User: The target is the ricin B-type lectin domain of Rarobacter faecitabidus serine protease 1: TSTDVTTSYVQGYQNNCIDVPNSDFTDGKQLQVWNCNGTNAQKVSFHPDGTLRINGKCLDARWAWTHNGTEVQLMNCNGHIAQKFTLNGAGDLVNVHANKCVDVKDWGGQGGKLQLWECSGGANQKWWRR
The starting minibinder is: LNLLKEFEKFAKKNIPEEYQEEYIKKFEEKLKEFKKDMSKKAKDLSEKEIEEFKENFLSYFKYSLLSLLKQKLAQ

This is the structural model for those sequences.
């Protein structure tokens, strides 16, 4: 299946979008959900190498950790498997390295932080491109 | 696993001599951040998990710095 390199929202729980807080694209910025607003902080591209990119940087599992609660952050793309994600047909956004799902911490609303957590099928772990 | 000693060995083997001190300093700075994160988690982790966290961090940072160096050298 061809990979779409154009940008889109990645929308999920409570119809909020994956978002870079305050459009602060510095390395290490933990990602959040926020009202979909069309800013560059929410324009996500899916790449053939398995990375998801915002403003030229990659979604990333902090320190390549694999435990529940691992922060999902923005980081310079470096080729490490901690930056590889798949969005499957069930709506799970799975980090390949940890084999865990991108999860809205504590079922948060706007400002809720993104983490990795064991895939539960819960609504706070379901995502779709829009 | 001694993270700094392992990185220093990696740097001596894989990083041109004129960049080695710079990249070891970059690693040391990130190691301080990693240690803060680890201190918050260590009481919830087994010895095996602690070693896995250290190994993941080291592997990750080697990739990160090699990627940055390749970009610098390609100019």
Where do they meet?

Expert: Binder helix 2 lies against target loop residues R62, W63, W65 and H67. Helix 3 shares that loop and reaches target D60, N78 and H80. The structures are computed rather than measured, so every effect on binding is a prediction.

User: What does Y to R at position 60 do in the first round?

Expert: It underperforms the start in silico by a wide margin. On helix 3, binder Y60 hydrogen-bonds to target D60 and N78 and nestles among W63, A64, H80 and A82. Arginine yields no reliable bound model, perhaps because this partly nonpolar patch accommodates a charge poorly. The start remains the current lead.

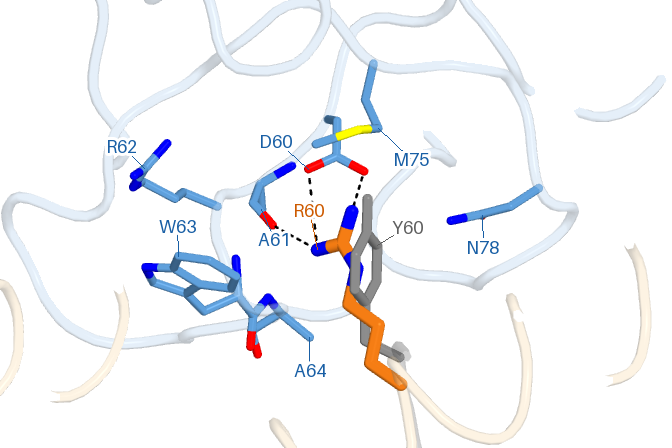
Y to R at position 60, with the old side chain gray, the new one orange and target residues, including D60, W63 and N78, blue. These views use one predicted model apiece and draw its polar contacts as dashes; some don't hold up in repeat predictions, and the text doesn't count them.

User: And F to Q at position 53?

Expert: This variant far outperforms the start in silico and becomes the current lead. Both side chains reach from helix 3 to target W65 and H67, but glutamine adds hydrogen bonds to the backbone and side chain of T66, which probably explains the gain.

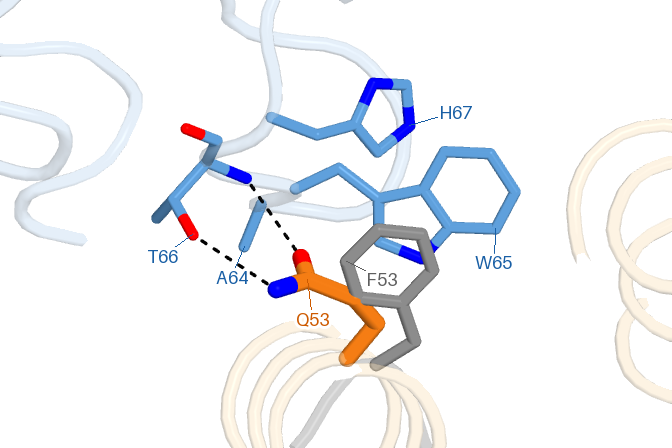
F to Q at position 53, beside target W65, T66 and H67.

User: What about E to I at position 33?

Expert: It roughly ties with the current lead in silico and is not kept. This helix 2 position still touches target W63 but loses its salt bridge to R62, suggesting that this bridge is dispensable.

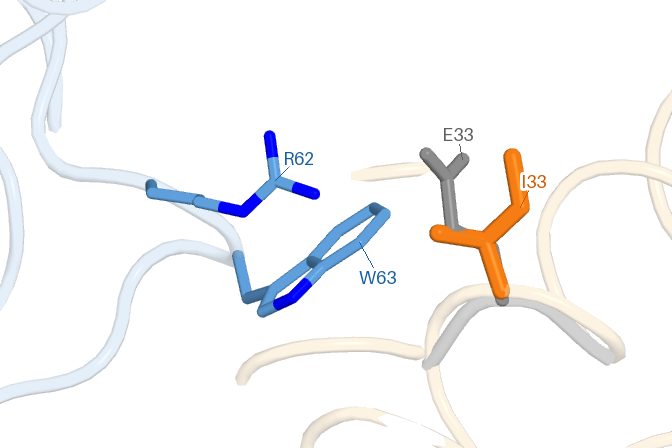
E to I at position 33, with target R62 and W63.

User: How does Y to R at position 60 fare alongside binder Q53?

Expert: Again it underperforms heavily in silico. Tyrosine's hydrogen bonds to target D60 and N78 give way to a binder that cannot be placed with confidence.

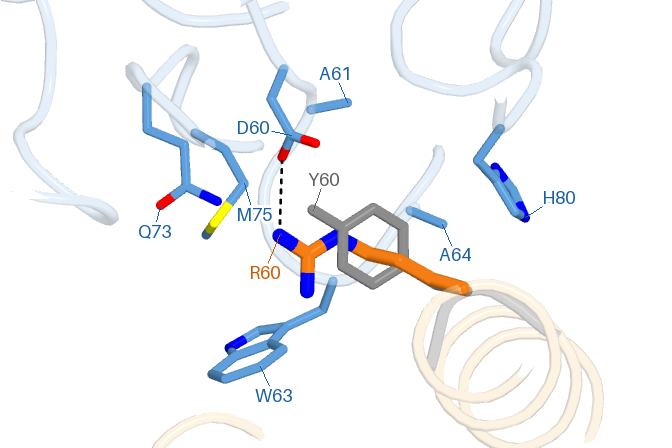
Y to R at position 60, near target D60, A64 and H80.

User: And Q to L at position 53?

Expert: Leucine underperforms the current lead in silico. It rests on target W65 and bonds to it through the backbone, but loses the H67 contact and the T66 hydrogen bonds, likely the main cost. Binder M38 also leaves target W65.

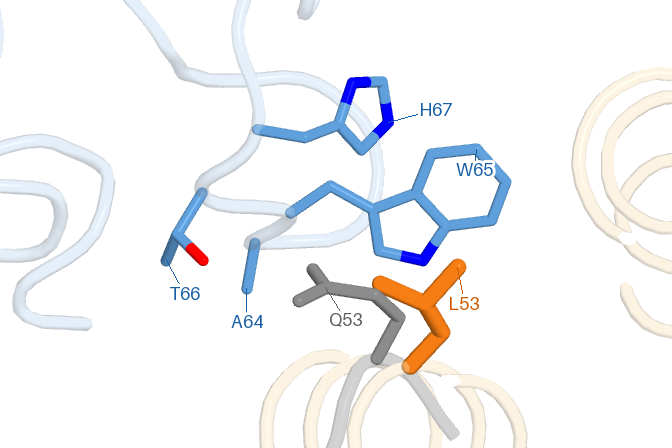
Q to L at position 53, with target W65, T66 and H67.

User: What comes of S to L at position 59?

Expert: In silico, the mutation underperforms. Binder S59, on helix 3, hydrogen-bonds to target H80, whereas leucine only grazes that ring. A nonpolar side chain may suit this spot poorly.

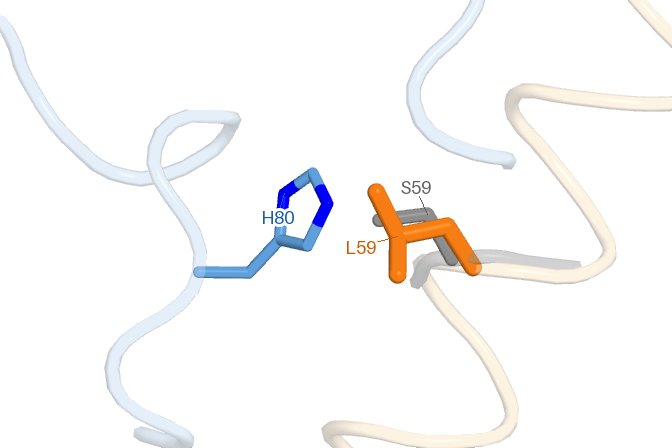
S to L at position 59, beside target H80.

User: How about F to H at position 61?

Expert: It underperforms the current lead in silico. Binder F61, on helix 3, has no persistent target contact, while histidine meets target W63. The contacts do not explain the drop.

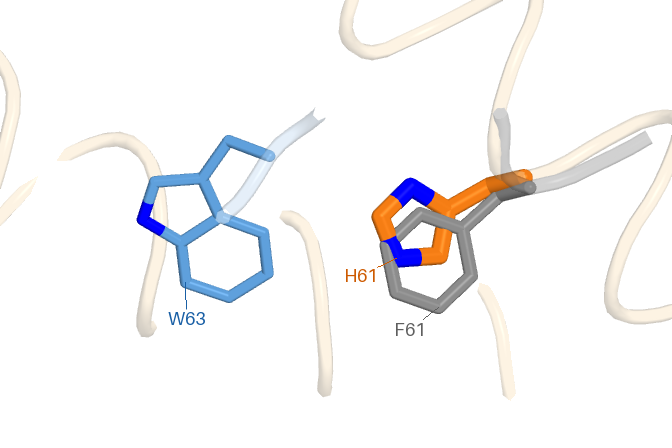
F to H at position 61, with target W63.

User: And the round with S to R at position 64?

Expert: Arginine underperforms serine in silico. The small helix 3 serine fits against target N78, while arginine merely brushes D27, M75 and N78, so it may be too long to settle here. Binder K41 also loses touch with target W65.

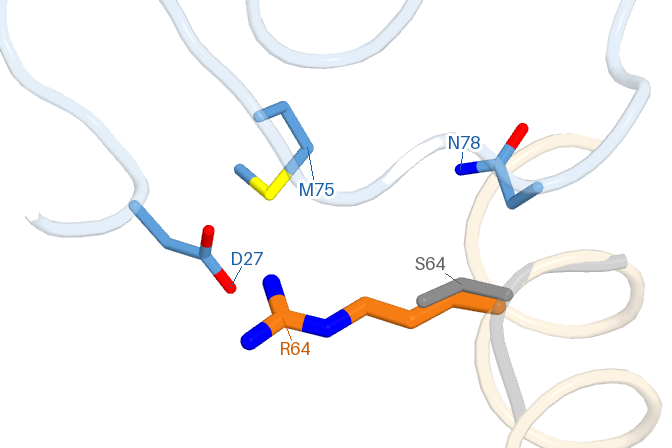
S to R at position 64, among target D27, M75 and N78.

User: What does M to R at position 38 do?

Expert: This variant underperforms in silico. Either helix 2 side chain leans on target W65, but other contacts shift. Binder K41 leaves target H67, gaining a salt bridge to E71 while approaching the like-charged R62, and binder Q53 loses its bonds to target T66. These indirect changes may account for the loss.

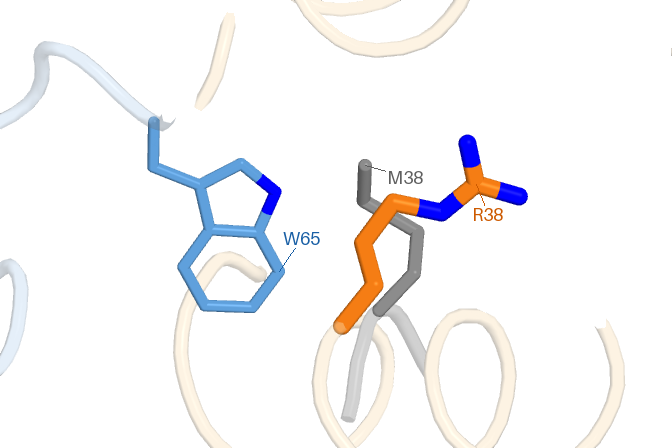
M to R at position 38, beside target W65.

User: And Q to M at position 53?

Expert: It underperforms the current lead in silico. Methionine keeps contact with target W65 and H67 and adds a backbone hydrogen bond to W65. The T66 bonds disappear, which again points to the value of glutamine's amide.

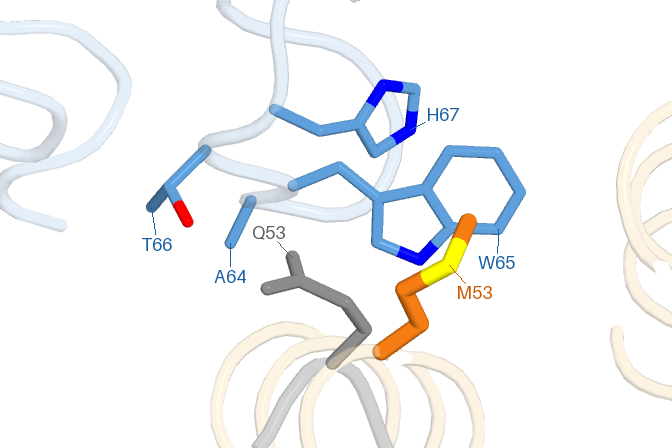
Q to M at position 53, near target W65, T66 and H67.

User: What about S to Q at position 59?

Expert: The result is about level in silico, and serine stays. Glutamine only skims target H80, losing the hydrogen bond, and binder Y60 no longer presses against target D60. Since leucine also loses that bond but fares worse, polarity may matter more than the bond itself.

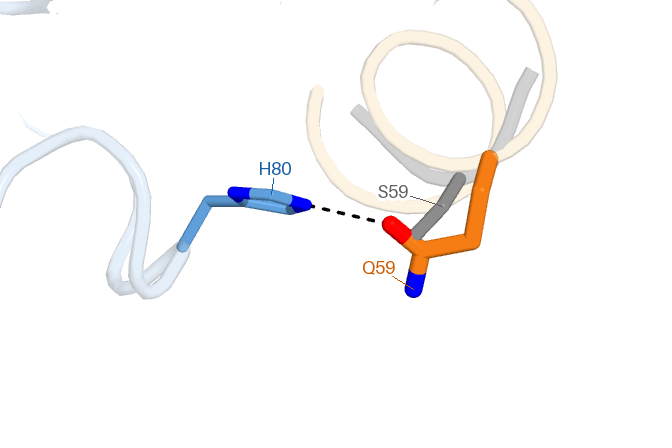
S to Q at position 59, with target H80.

User: How does Q to T at position 71 fare?

Expert: It makes little difference in silico and is not carried forward. Near the end of helix 3, glutamine scarcely reaches target N76, and threonine makes no lasting contact. Binder S64 slips off target N78 without evident cost.

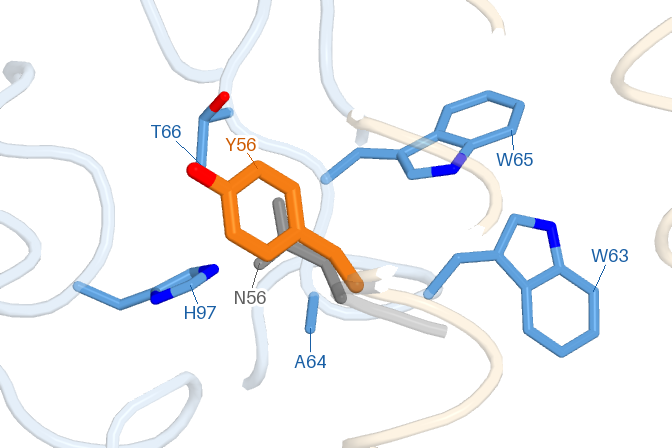
Q to T at position 71, near target N76.

User: And N to Y at position 56?

Expert: Tyrosine underperforms in silico. Binder N56, on helix 3, touches target A64 and hydrogen-bonds to its backbone. The ring spreads across target A64, T66 and H97, but broader contact apparently cannot replace that bond.

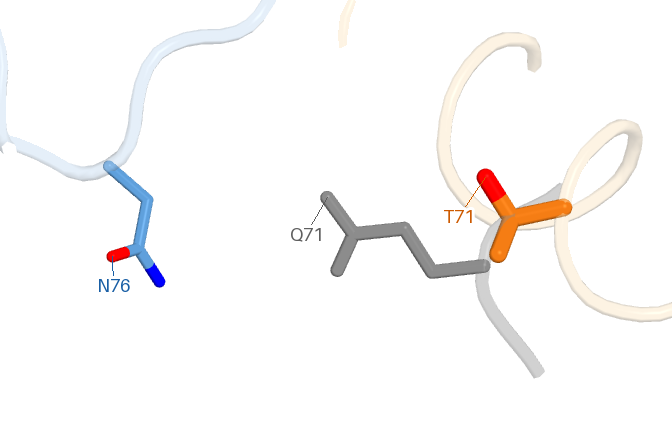
N to Y at position 56, with target A64, T66 and H97.

User: What happens with Y to M at position 60?

Expert: It outperforms the current lead in silico and replaces it. Methionine keeps contact with target A64 and H80, giving up A82 and the hydrogen bonds to D60 and N78. Meanwhile, binder F57 gains a backbone-to-backbone hydrogen bond with target W63, and binder S64 trades simple contact with target N78 for a hydrogen bond. A flexible, uncharged side chain may let helix 3 seat better.

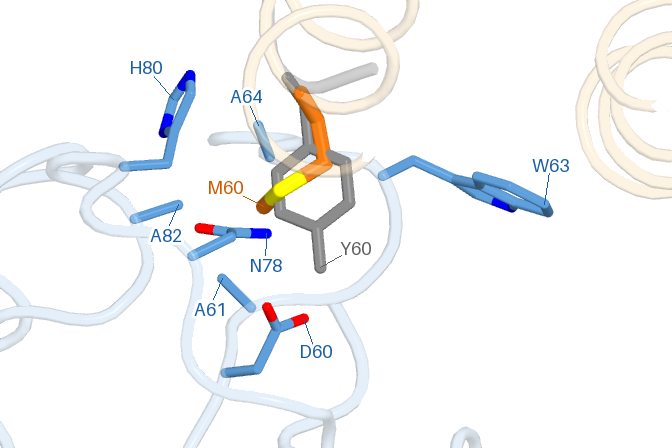
Y to M at position 60, among target D60, A64, N78 and H80.

User: And F to H at position 34?

Expert: Histidine outperforms phenylalanine in silico, joining Q53 and M60 in the current lead. It preserves helix 2's ring contacts with target W63 and W65 and adds a hydrogen bond to W65, a plausible source of the gain. Binder L45, in a loop, also comes to rest on target H67.

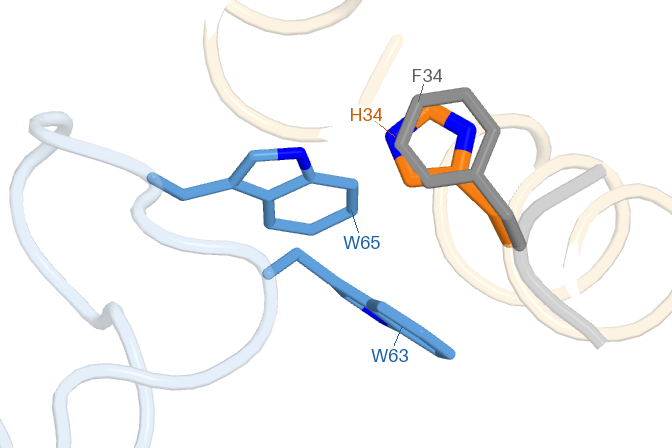
F to H at position 34, beside target W63 and W65.

User: How does the round with Q to N at position 53 go?

Expert: The mutation underperforms sharply in silico. Asparagine, one carbon shorter, still touches target W65 but bonds to the W63 backbone instead of T66 and misses H67, so reach seems essential. Binder H34 loses its hold on target W65, and binder D37 its salt bridge to target R62. New contacts from binder D37 and L45 to target W65, and binder N56 to target H97, evidently do not compensate.

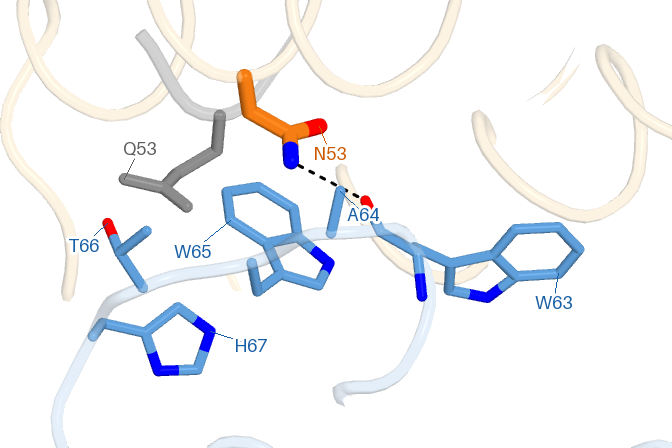
Q to N at position 53, with target W63, W65, T66 and H67.

User: What about D to F at position 37?

Expert: In silico, it underperforms the current lead. On helix 2, aspartate pairs with target R62, hydrogen-bonds to W63 and touches both W63 and W65. Phenylalanine lies against W65 and H67, and losing the polar links probably hurts. Binder E33 also leaves target W63, though binder N56 gains a hydrogen bond to target H97.

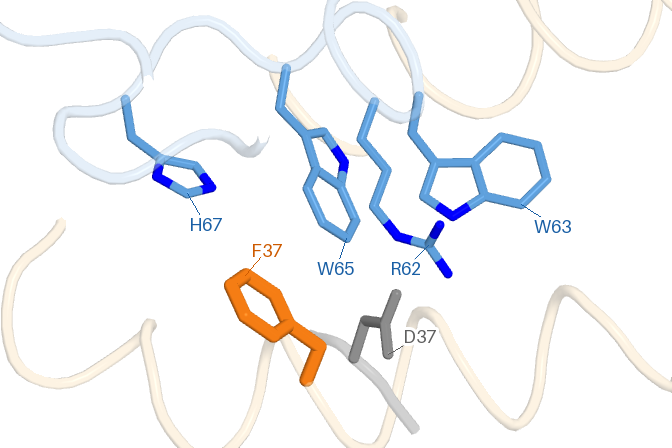
D to F at position 37, near target R62, W63, W65 and H67.

User: And N to L at position 56?

Expert: Leucine greatly underperforms in silico, with no dependable bound arrangement to inspect. It resembles asparagine in size, but its side chain cannot hydrogen-bond to the target A64 backbone, suggesting, as tyrosine does, that this bond matters.

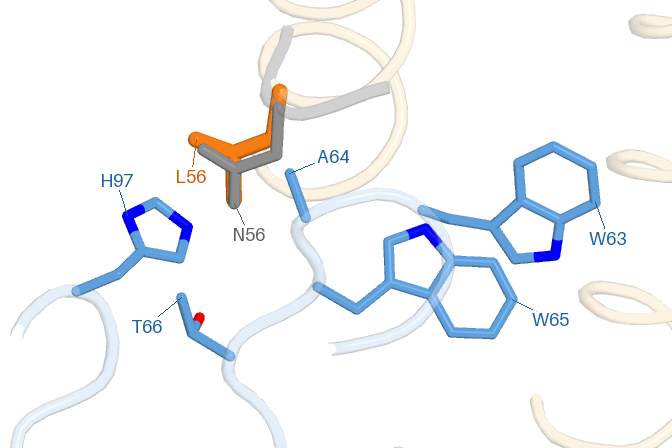
N to L at position 56, with target A64, T66 and H97.

User: Which design ranks best overall?

Expert: The one combining F to Q at position 53, Y to M at position 60 and F to H at position 34, which far outperforms the start in silico and has a confidently predicted interface: LNLLKEFEKFAKKNIPEEYQEEYIKKFEEKLKEHKKDMSKKAKDLSEKEIEEQKENFLSMFKYSLLSLLKQKLAQ

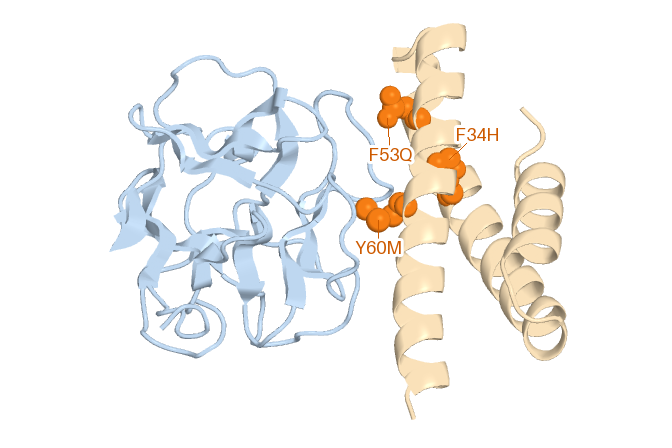
The final complex, with the target pale blue, the binder pale orange and side chains differing from the start as orange spheres.

User: What does this target want from a binder?

Expert: The predictions favor covering target W63, W65 and H67 while supplying well-placed hydrogen bonds to their loop. On the binder, that means glutamine at 53 to reach target T66, asparagine at 56 for the A64 backbone, a hydrogen-bonding ring at 34 for W65, and aspartate at 37 for R62 and W63. Binder M38 and F57 provide nonpolar cover for the tryptophans. Toward target H80 and N78, the models prefer methionine at binder position 60, a polar residue at 59 and a small serine at 64.

They tolerate the mutations tried at binder positions 33 and 71, but disfavor arginine at 38, 60 or 64, histidine at 61, a shorter amide at 53, and aromatic or nonpolar replacements for the polar side chains at 37, 53 and 56.